Student: The target is an ArpU family transcriptional regulator from the Terrabacteria group, possibly just one domain of it. Its site is a largely helical surface with a hydrophobic patch bordered by charged residues.

Target sequence: MELFPTANRSDMQLARSLLNRYTRMRKTVDSLSARNAIGEKERLVMEEYRRKTEAVEMAVSLIMDDNVRRVMEFRFIRGNTRWGTVSRFSSITDRSVDRRIVRGVESVAETLKLIGLI

Starting minibinder, 68 residues: HSPRITRLIYMLLLAFRDGDLRRARRIEDQIREGARETGNPKVKKDAFRLAKAGTRLVGELEEDAARQ

Computed backbone of the complex, before any changes:
Amino acid sequence: MELFPTANRSDMQLARSLLNRYTRMRKTVDSLSARNAIGEKERLVMEEYRRKTEAVEMAVSLIMDDNVRRVMEFRFIRGNTRWGTVSRFSSITDRSVDRRIVRGVESVAETLKLIGLI
Amino acid sequence: HSPRITRLIYMLLLAFRDGDLRRARRIEDQIREGARETGNPKVKKDAFRLAKAGTRLVGELEEDAARQ
């Protein structure tokens, strides 16, 4: 029996969405935090994006399988394309890269669900 | 990976969800102690990686507390 809640299809979709948006959210946080003054609406967006990006970073770092984690870090945290990722991990097939990403998304979804972000 | 490491991750995430800074610190300490004590290189590497994640989570809780 796994300790983590099981990720259903909706959980996987939400996790994938956060992962795909990570780089843009991170850049938004960096840009807003560098300004001398921001409005209340901008502060709320920055806090939301900071919470989401930090949770995504943490969830990826907690992936136990080294091979899955490295692919997920390169693809989503470093912000590389699928093709760039397949090229970087050239010792395995495209299908194997895709399968590692699926496993990584599942792990991220389980972690985010446990902490209540999704 | 070991069942003990998996359990410690689970408990750390629960402490973080609950905003329980003291419990999160204790769990981080347990991970670091285990990392120093193990003779198994793979377990040691995993434990230090998890300890780094724990340090980040504790830091987030400390920042939240400071804002209040």

Tutor: All structures and outcomes here are computed predictions, untested by experiment. Each trial makes substitutions in the best design so far and is compared with it.

Student: Binder His1, in a loop, rests on target Met64, and Arg17, in helix 1, on target Ile115. Is His1Val with Arg17Glu worth synthesizing for tighter binding?

Tutor: No, it is predicted to bind far worse, with no reliable placement on the target. The charge reversal beside a hydrophobic residue may hurt, but the two effects can't be separated.

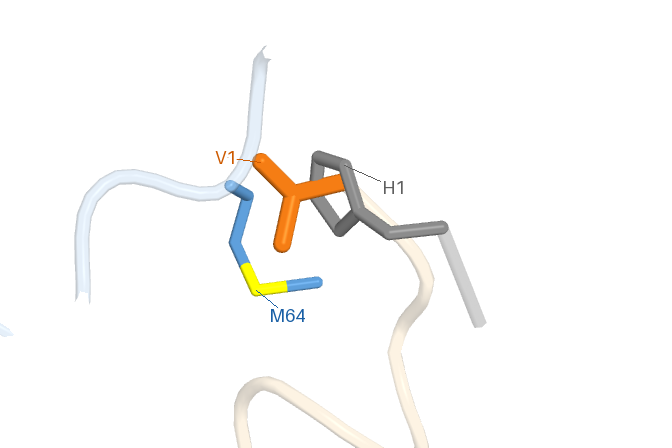
His1Val near target Met64, overlaid on the earlier pose, with the old side chain gray, the new one orange and target residues blue. The close-ups each come from a single predicted structure, whose polar contacts are dashed; the text counts only contacts that most of the models share.

Student: In binder helix 3, Asp46 lies near the like-charged target Asp66, and Ala53 grazes target Ser61 and Leu62. Is binding gained or reduced with Asp46Ala and Ala53Gly?

Tutor: Greatly reduced, in the prediction, and the pose becomes uncertain. Glycine may loosen the helix, outweighing any relief from repulsion.

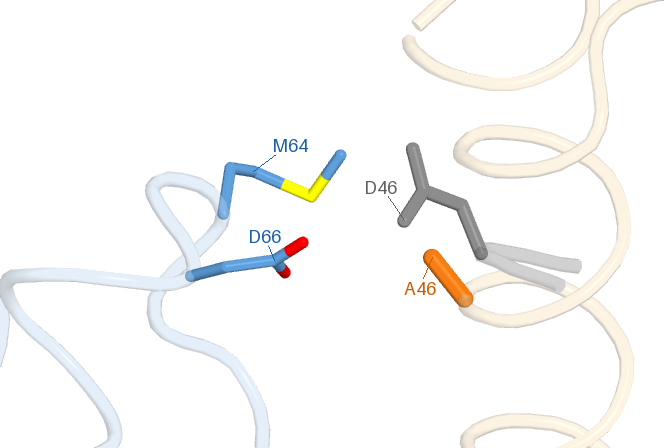
Asp46Ala overlaid on the earlier pose, with target Met64 and Asp66.

Student: Phe16, in binder helix 1, leans on target Ile115. True or false: Phe16Arg would cost some binding.

Tutor: True, the predicted loss is large, and no dependable pose remains. This spot probably needs a nonpolar surface, which charged arginine supplies poorly.

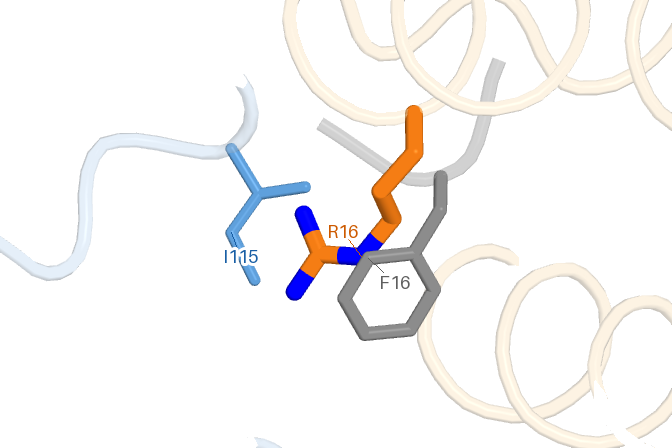
Phe16Arg beside target Ile115.

Student: In binder helix 3, Leu50 covers target Leu62 and Met64, while Glu60 touches the like-charged target Glu54. Does Leu50Asn with Glu60Arg raise, lower or preserve binding?

Tutor: It lowers predicted binding and leaves the placement unclear. Putting polar asparagine against hydrophobic residues may cost more than the charge swap could return.

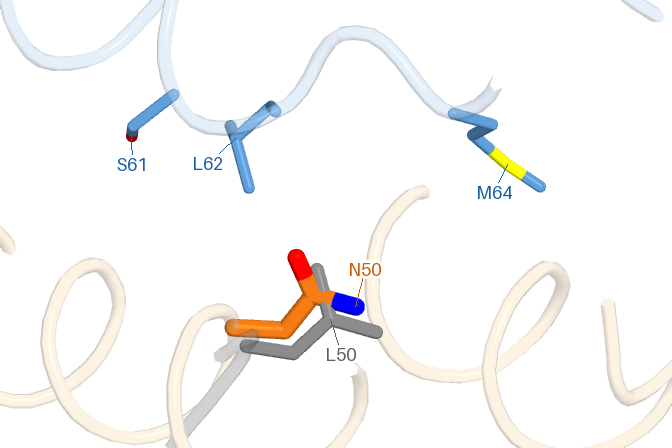
Leu50Asn with target Ser61, Leu62 and Met64.

Student: Binder Ile9, in helix 1, meets target Leu62, and Arg17 meets target Ile115. How would Ile9Arg with Arg17Val change engagement?

Tutor: Modelled engagement weakens sharply, without a clear pose. Burying a charge at position 9 is a plausible cause, though valine may contribute.

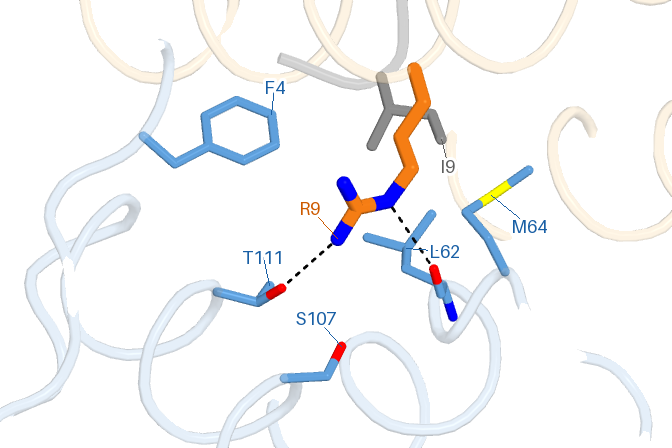
Ile9Arg among target Phe4, Leu62, Met64 and Thr111.

Student: Binder Tyr10, in helix 1, lies against target Leu3, Phe4 and Leu114, and Leu50 against target Leu62 and Met64. Is Tyr10Glu with Leu50Lys worth making?

Tutor: No, expect much weaker binding. The new contacts can't be trusted, but both substitutions bring charge to hydrophobic surfaces, where shedding water is probably costly.

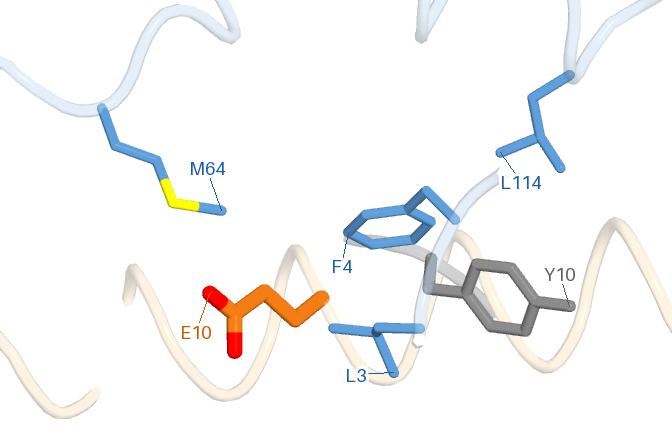
Tyr10Glu with target Leu3, Phe4, Met64 and Leu114.

Student: Binder Phe16 and Arg17 both touch target Ile115. Is binding gained or reduced with Phe16Trp and Arg17Thr?

Tutor: Reduced, by prediction, with no settled pose. Tryptophan may be too bulky, or the short, beta-branched threonine may suit this helix poorly.

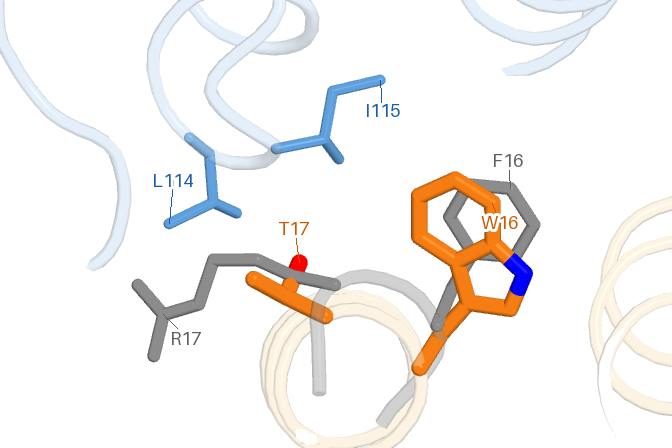
Phe16Trp and Arg17Thr beside target Leu114 and Ile115.

Student: Ile5, in binder helix 1, only brushes target Met64. True or false: Ile5Val would cost some binding.

Tutor: False; predicted binding is about the same. Valine makes no steady contact, and binder His1 gains a hydrogen bond to the target Met64 backbone while some contacts elsewhere lapse. Position 5 seems peripheral, and the substitution isn't kept.

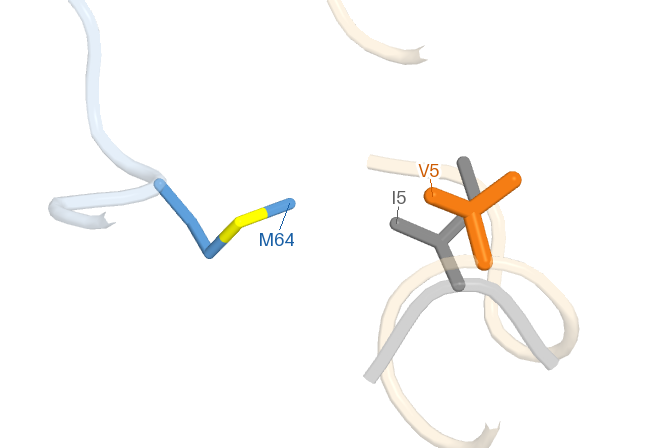
Ile5Val near target Met64.

Student: In binder helix 1, Leu14 sits on target Leu114, and Arg17 on target Ile115. Indicate whether Leu14Ala with Arg17Val raises, lowers or preserves binding.

Tutor: It lowers computed binding greatly, and the binder has no convincing placement. Shortening both side chains may uncover this end of the hydrophobic patch.

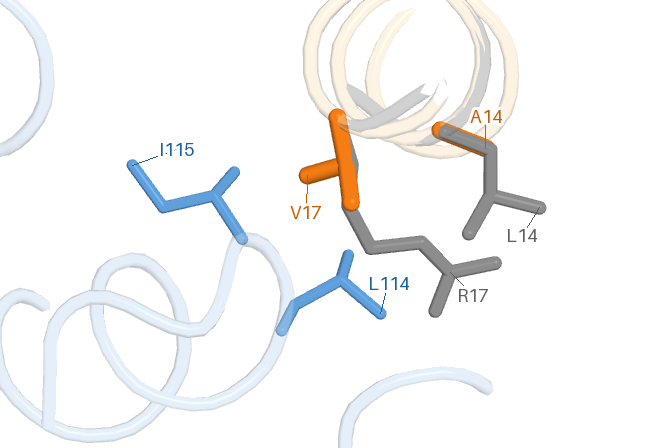
Leu14Ala and Arg17Val overlaid on the earlier pose, with target Leu114 and Ile115.

Student: Binder Tyr10 contacts target Leu3, Phe4 and Leu114, while Lys42, in helix 3, just reaches target Asp66. How would Tyr10Arg with Lys42Gln change engagement?

Tutor: Predicted engagement is essentially unchanged. Arg10 touches target Phe4 and hydrogen-bonds to the target Leu3 backbone, and Gln42 hydrogen-bonds to target Asp66. These may offset lost packing on target Leu114 and Ile115. The starting design remains the best so far.

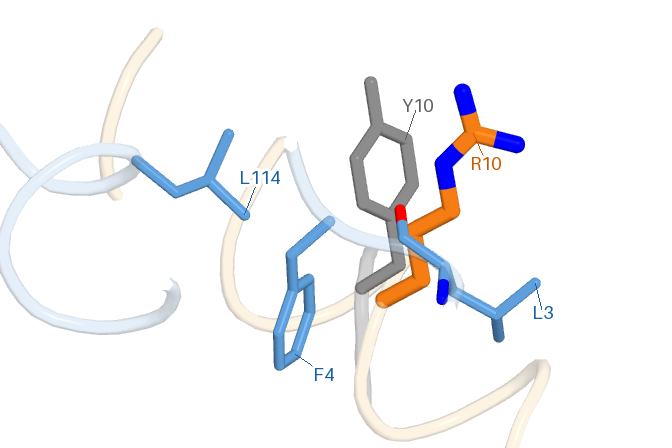
Tyr10Arg with target Leu3, Phe4 and Leu114.

Student: In binder helix 3, Gly54 has no steady target contact, and Arg56 forms a salt bridge with target Glu57. Is Gly54Ala with Arg56Tyr worth synthesizing?

Tutor: Yes, likely; predicted binding improves, and both carry forward. The pose shifts, with Tyr56 lying across target Glu54, Ala55, Met58 and Ile115. Ala54 makes no steady contact but may stabilize the helix, so either substitution could be responsible.

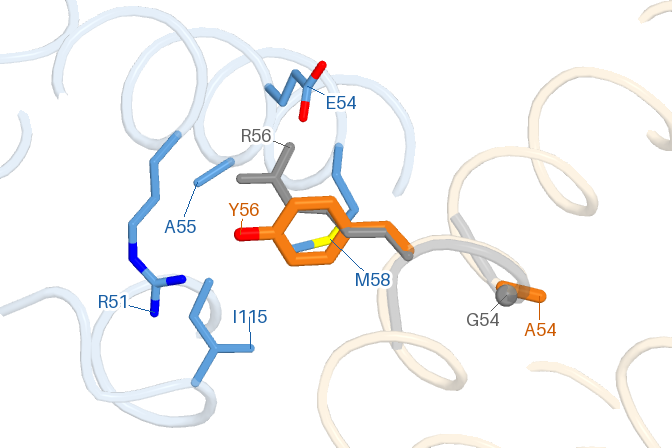
Gly54Ala and Arg56Tyr with target Glu54, Ala55, Met58 and Ile115, the old binder overlaid on the new pose.

Student: Binder Phe16 now touches target Leu114 and Ile115, and Ala53 touches target Leu62. Is binding gained or reduced with Phe16Ile and Ala53Val?

Tutor: Predicted binding is much reduced, and the pose is unreliable. Both residues stay hydrophobic, so shape probably matters: valine may crowd the interface, or isoleucine may fail to replace the ring.

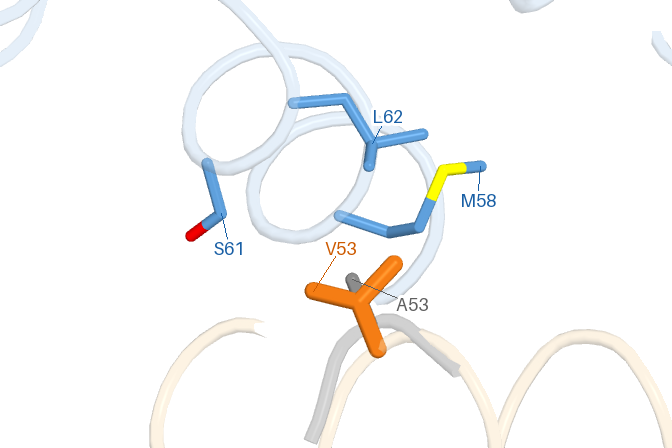
Ala53Val with target Met58, Ser61 and Leu62.

Student: Binder Leu50 still covers target Leu62 and Met64. True or false: Leu50Ile would cost some binding.

Tutor: False; the predicted gain is large, and Ile50 is kept. It touches the same residues, so its contacts alone don't explain the gain, though its branching may fit better. Elsewhere, binder His1 reaches target Asp65 and Ile5 settles on target Met64, while helix 1 loses some other packing.

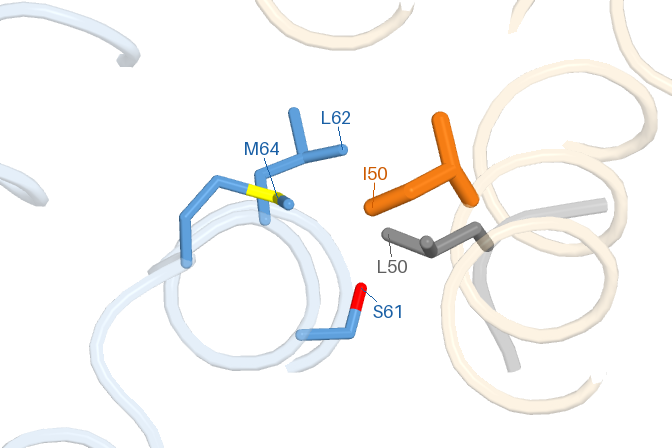
Leu50Ile with target Ser61, Leu62 and Met64.

Student: Binder Leu13, in helix 1, nestles against target Thr111, Leu114 and Ile115, and Glu60 is near target Glu54. Does Leu13Glu with Glu60Asp raise, lower or preserve binding?

Tutor: It lowers predicted binding severely, leaving no trustworthy pose. A carboxylate in the hydrophobic patch is the likelier culprit, although it isn't tested alone.

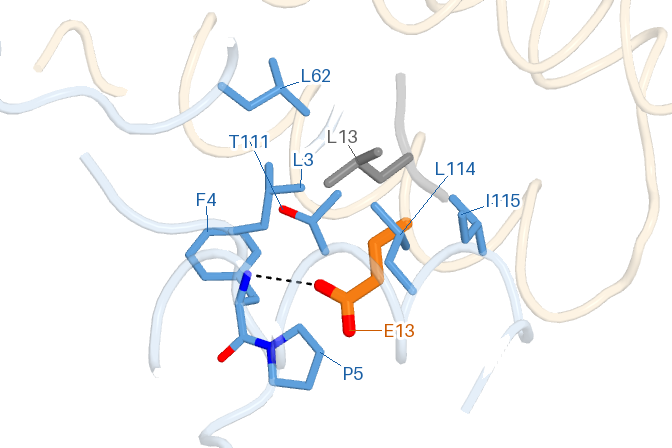
Leu13Glu among target Phe4, Leu62, Thr111, Leu114 and Ile115.

Student: Binder Tyr10 rests on target Phe4 and Leu114, and Ile50 on target Leu62 and Met64. How would Tyr10Phe with Ile50Met change engagement?

Tutor: It greatly weakens modelled engagement. Phe10 touches target Leu3 instead, and Met50 keeps target Met64 but loses Leu62. Binder His1 and Ile5 also lose their recent gains. Flexible methionine may fit less snugly, though the missing hydroxyl could matter too.

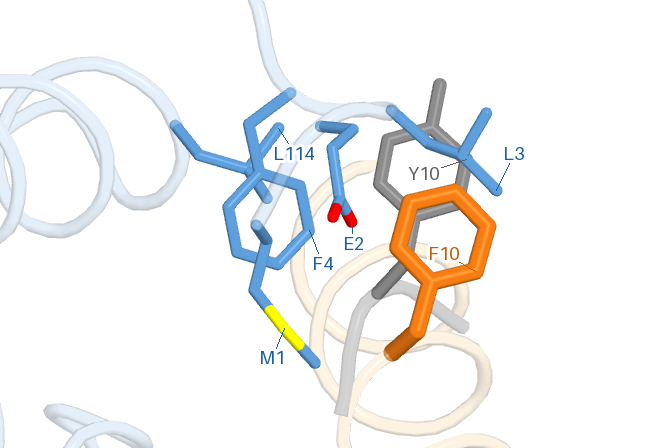
Tyr10Phe with target Leu3, Phe4 and Leu114.

Student: Glu28, in binder helix 2, has no lasting target contact, while Tyr56 lies on target Glu54 and Met58. Is Glu28Leu with Tyr56Arg worth making?

Tutor: Yes, it is expected to bind better, and both carry forward. The restored Arg56 forms salt bridges with target Glu54 and Glu57, despite target Arg26 nearby. Binder Leu13 gains target Leu62, Phe16 gains target Met58, and Arg17 gains target Ile115. Charge pairing may help, but Leu28, still off the interface, could act through the fold.

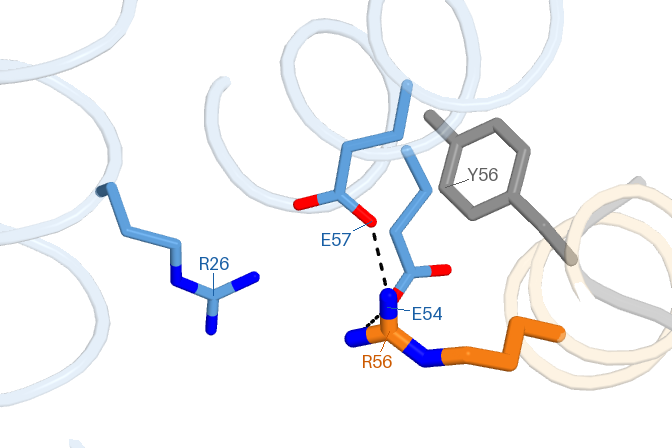
Tyr56Arg with target Arg26, Glu54 and Glu57, the old binder overlaid on the new pose.

Student: Binder Arg49, in helix 3, hydrogen-bonds to the target Ser61 backbone and lies against the like-charged target Arg69. Is binding gained or reduced with Arg49Leu?

Tutor: Heavily reduced, the prediction says. Leucine holds no steady contact, and although binder Asp46 gains a salt bridge with target Arg69, helix 1 loses packing. Arginine's reach and hydrogen bond apparently outweigh the repulsion.

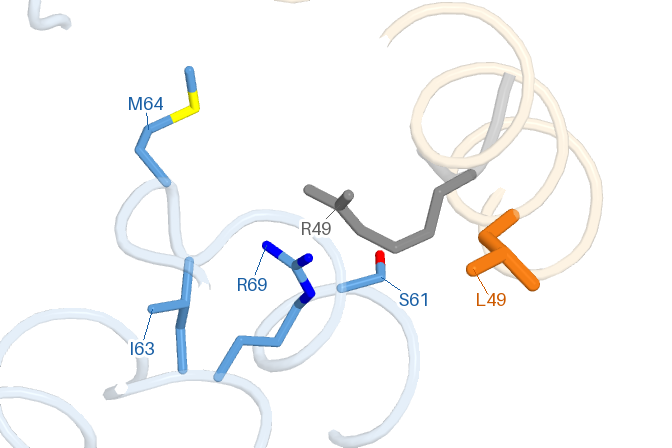
Arg49Leu with target Ser61, Ile63, Met64 and Arg69.

Student: In binder helix 3, Ala54 now touches target Met58, and Asp64 pairs with target Arg51 near target Glu47. True or false: Ala54Gly with Asp64Asn would cost some binding.

Tutor: True, much predicted binding is lost. Gly54 scarcely reaches target Met58, and Asn64 only skims target Arg51. Lost packing, a floppier helix and the missing salt bridge could each contribute.

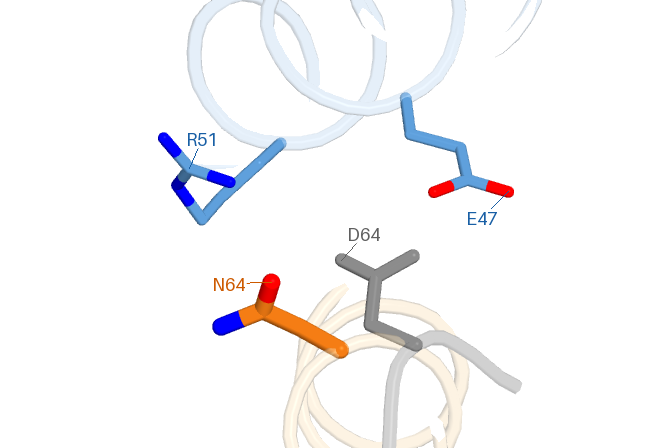
Asp64Asn with target Glu47 and Arg51.

Student: Which design is best overall?

Tutor: The one carrying Glu28Leu, Leu50Ile and Gly54Ala, with position 56 back at arginine. It is predicted to bind far better than the start, with a confidently modelled interface.

Its sequence: HSPRITRLIYMLLLAFRDGDLRRARRILDQIREGARETGNPKVKKDAFRIAKAATRLVGELEEDAARQ

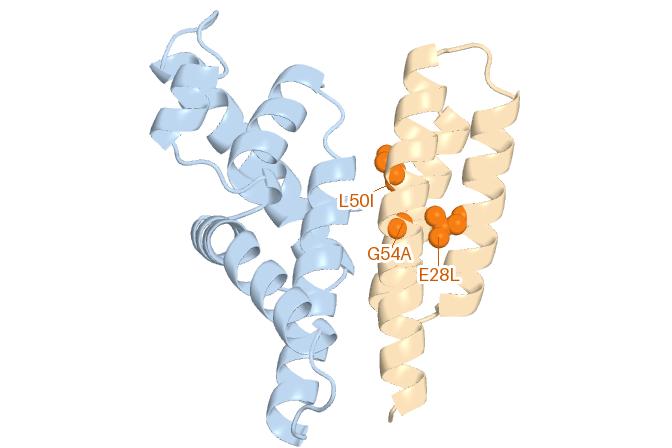
The final complex, with the target pale blue, the binder pale orange and side chains that differ from the start as orange spheres.

Student: What does this target want from a binder?

Tutor: The predictions favor a closely fitted hydrophobic center. On binder helix 1, Tyr10, Leu13, Phe16 and Arg17 together cover target Phe4, Leu114 and Ile115. On helix 3, isoleucine is preferred to leucine at position 50, against target Leu62 and Met64, and small alanines at 53 and 54 join Leu57 around target Met58.

Around that center, they favor polar partners: binder Arg49 for the target Ser61 backbone, Arg56 for target Glu54 and Glu57, and Glu60 and Asp64 for target Arg50 and Arg51. The evidence is cleanest for binder Phe16, Arg49 and Ile50, where single substitutions isolate the effect.

They argue against arginine at 16 and leucine at 49. More tentatively, because the substitutions come in pairs, they disfavor charge at 9, 13 or 50, shorter side chains at 17, and glycine at 53 or 54. Even swaps between hydrophobic residues need care, since shape appears to matter as much as chemistry here.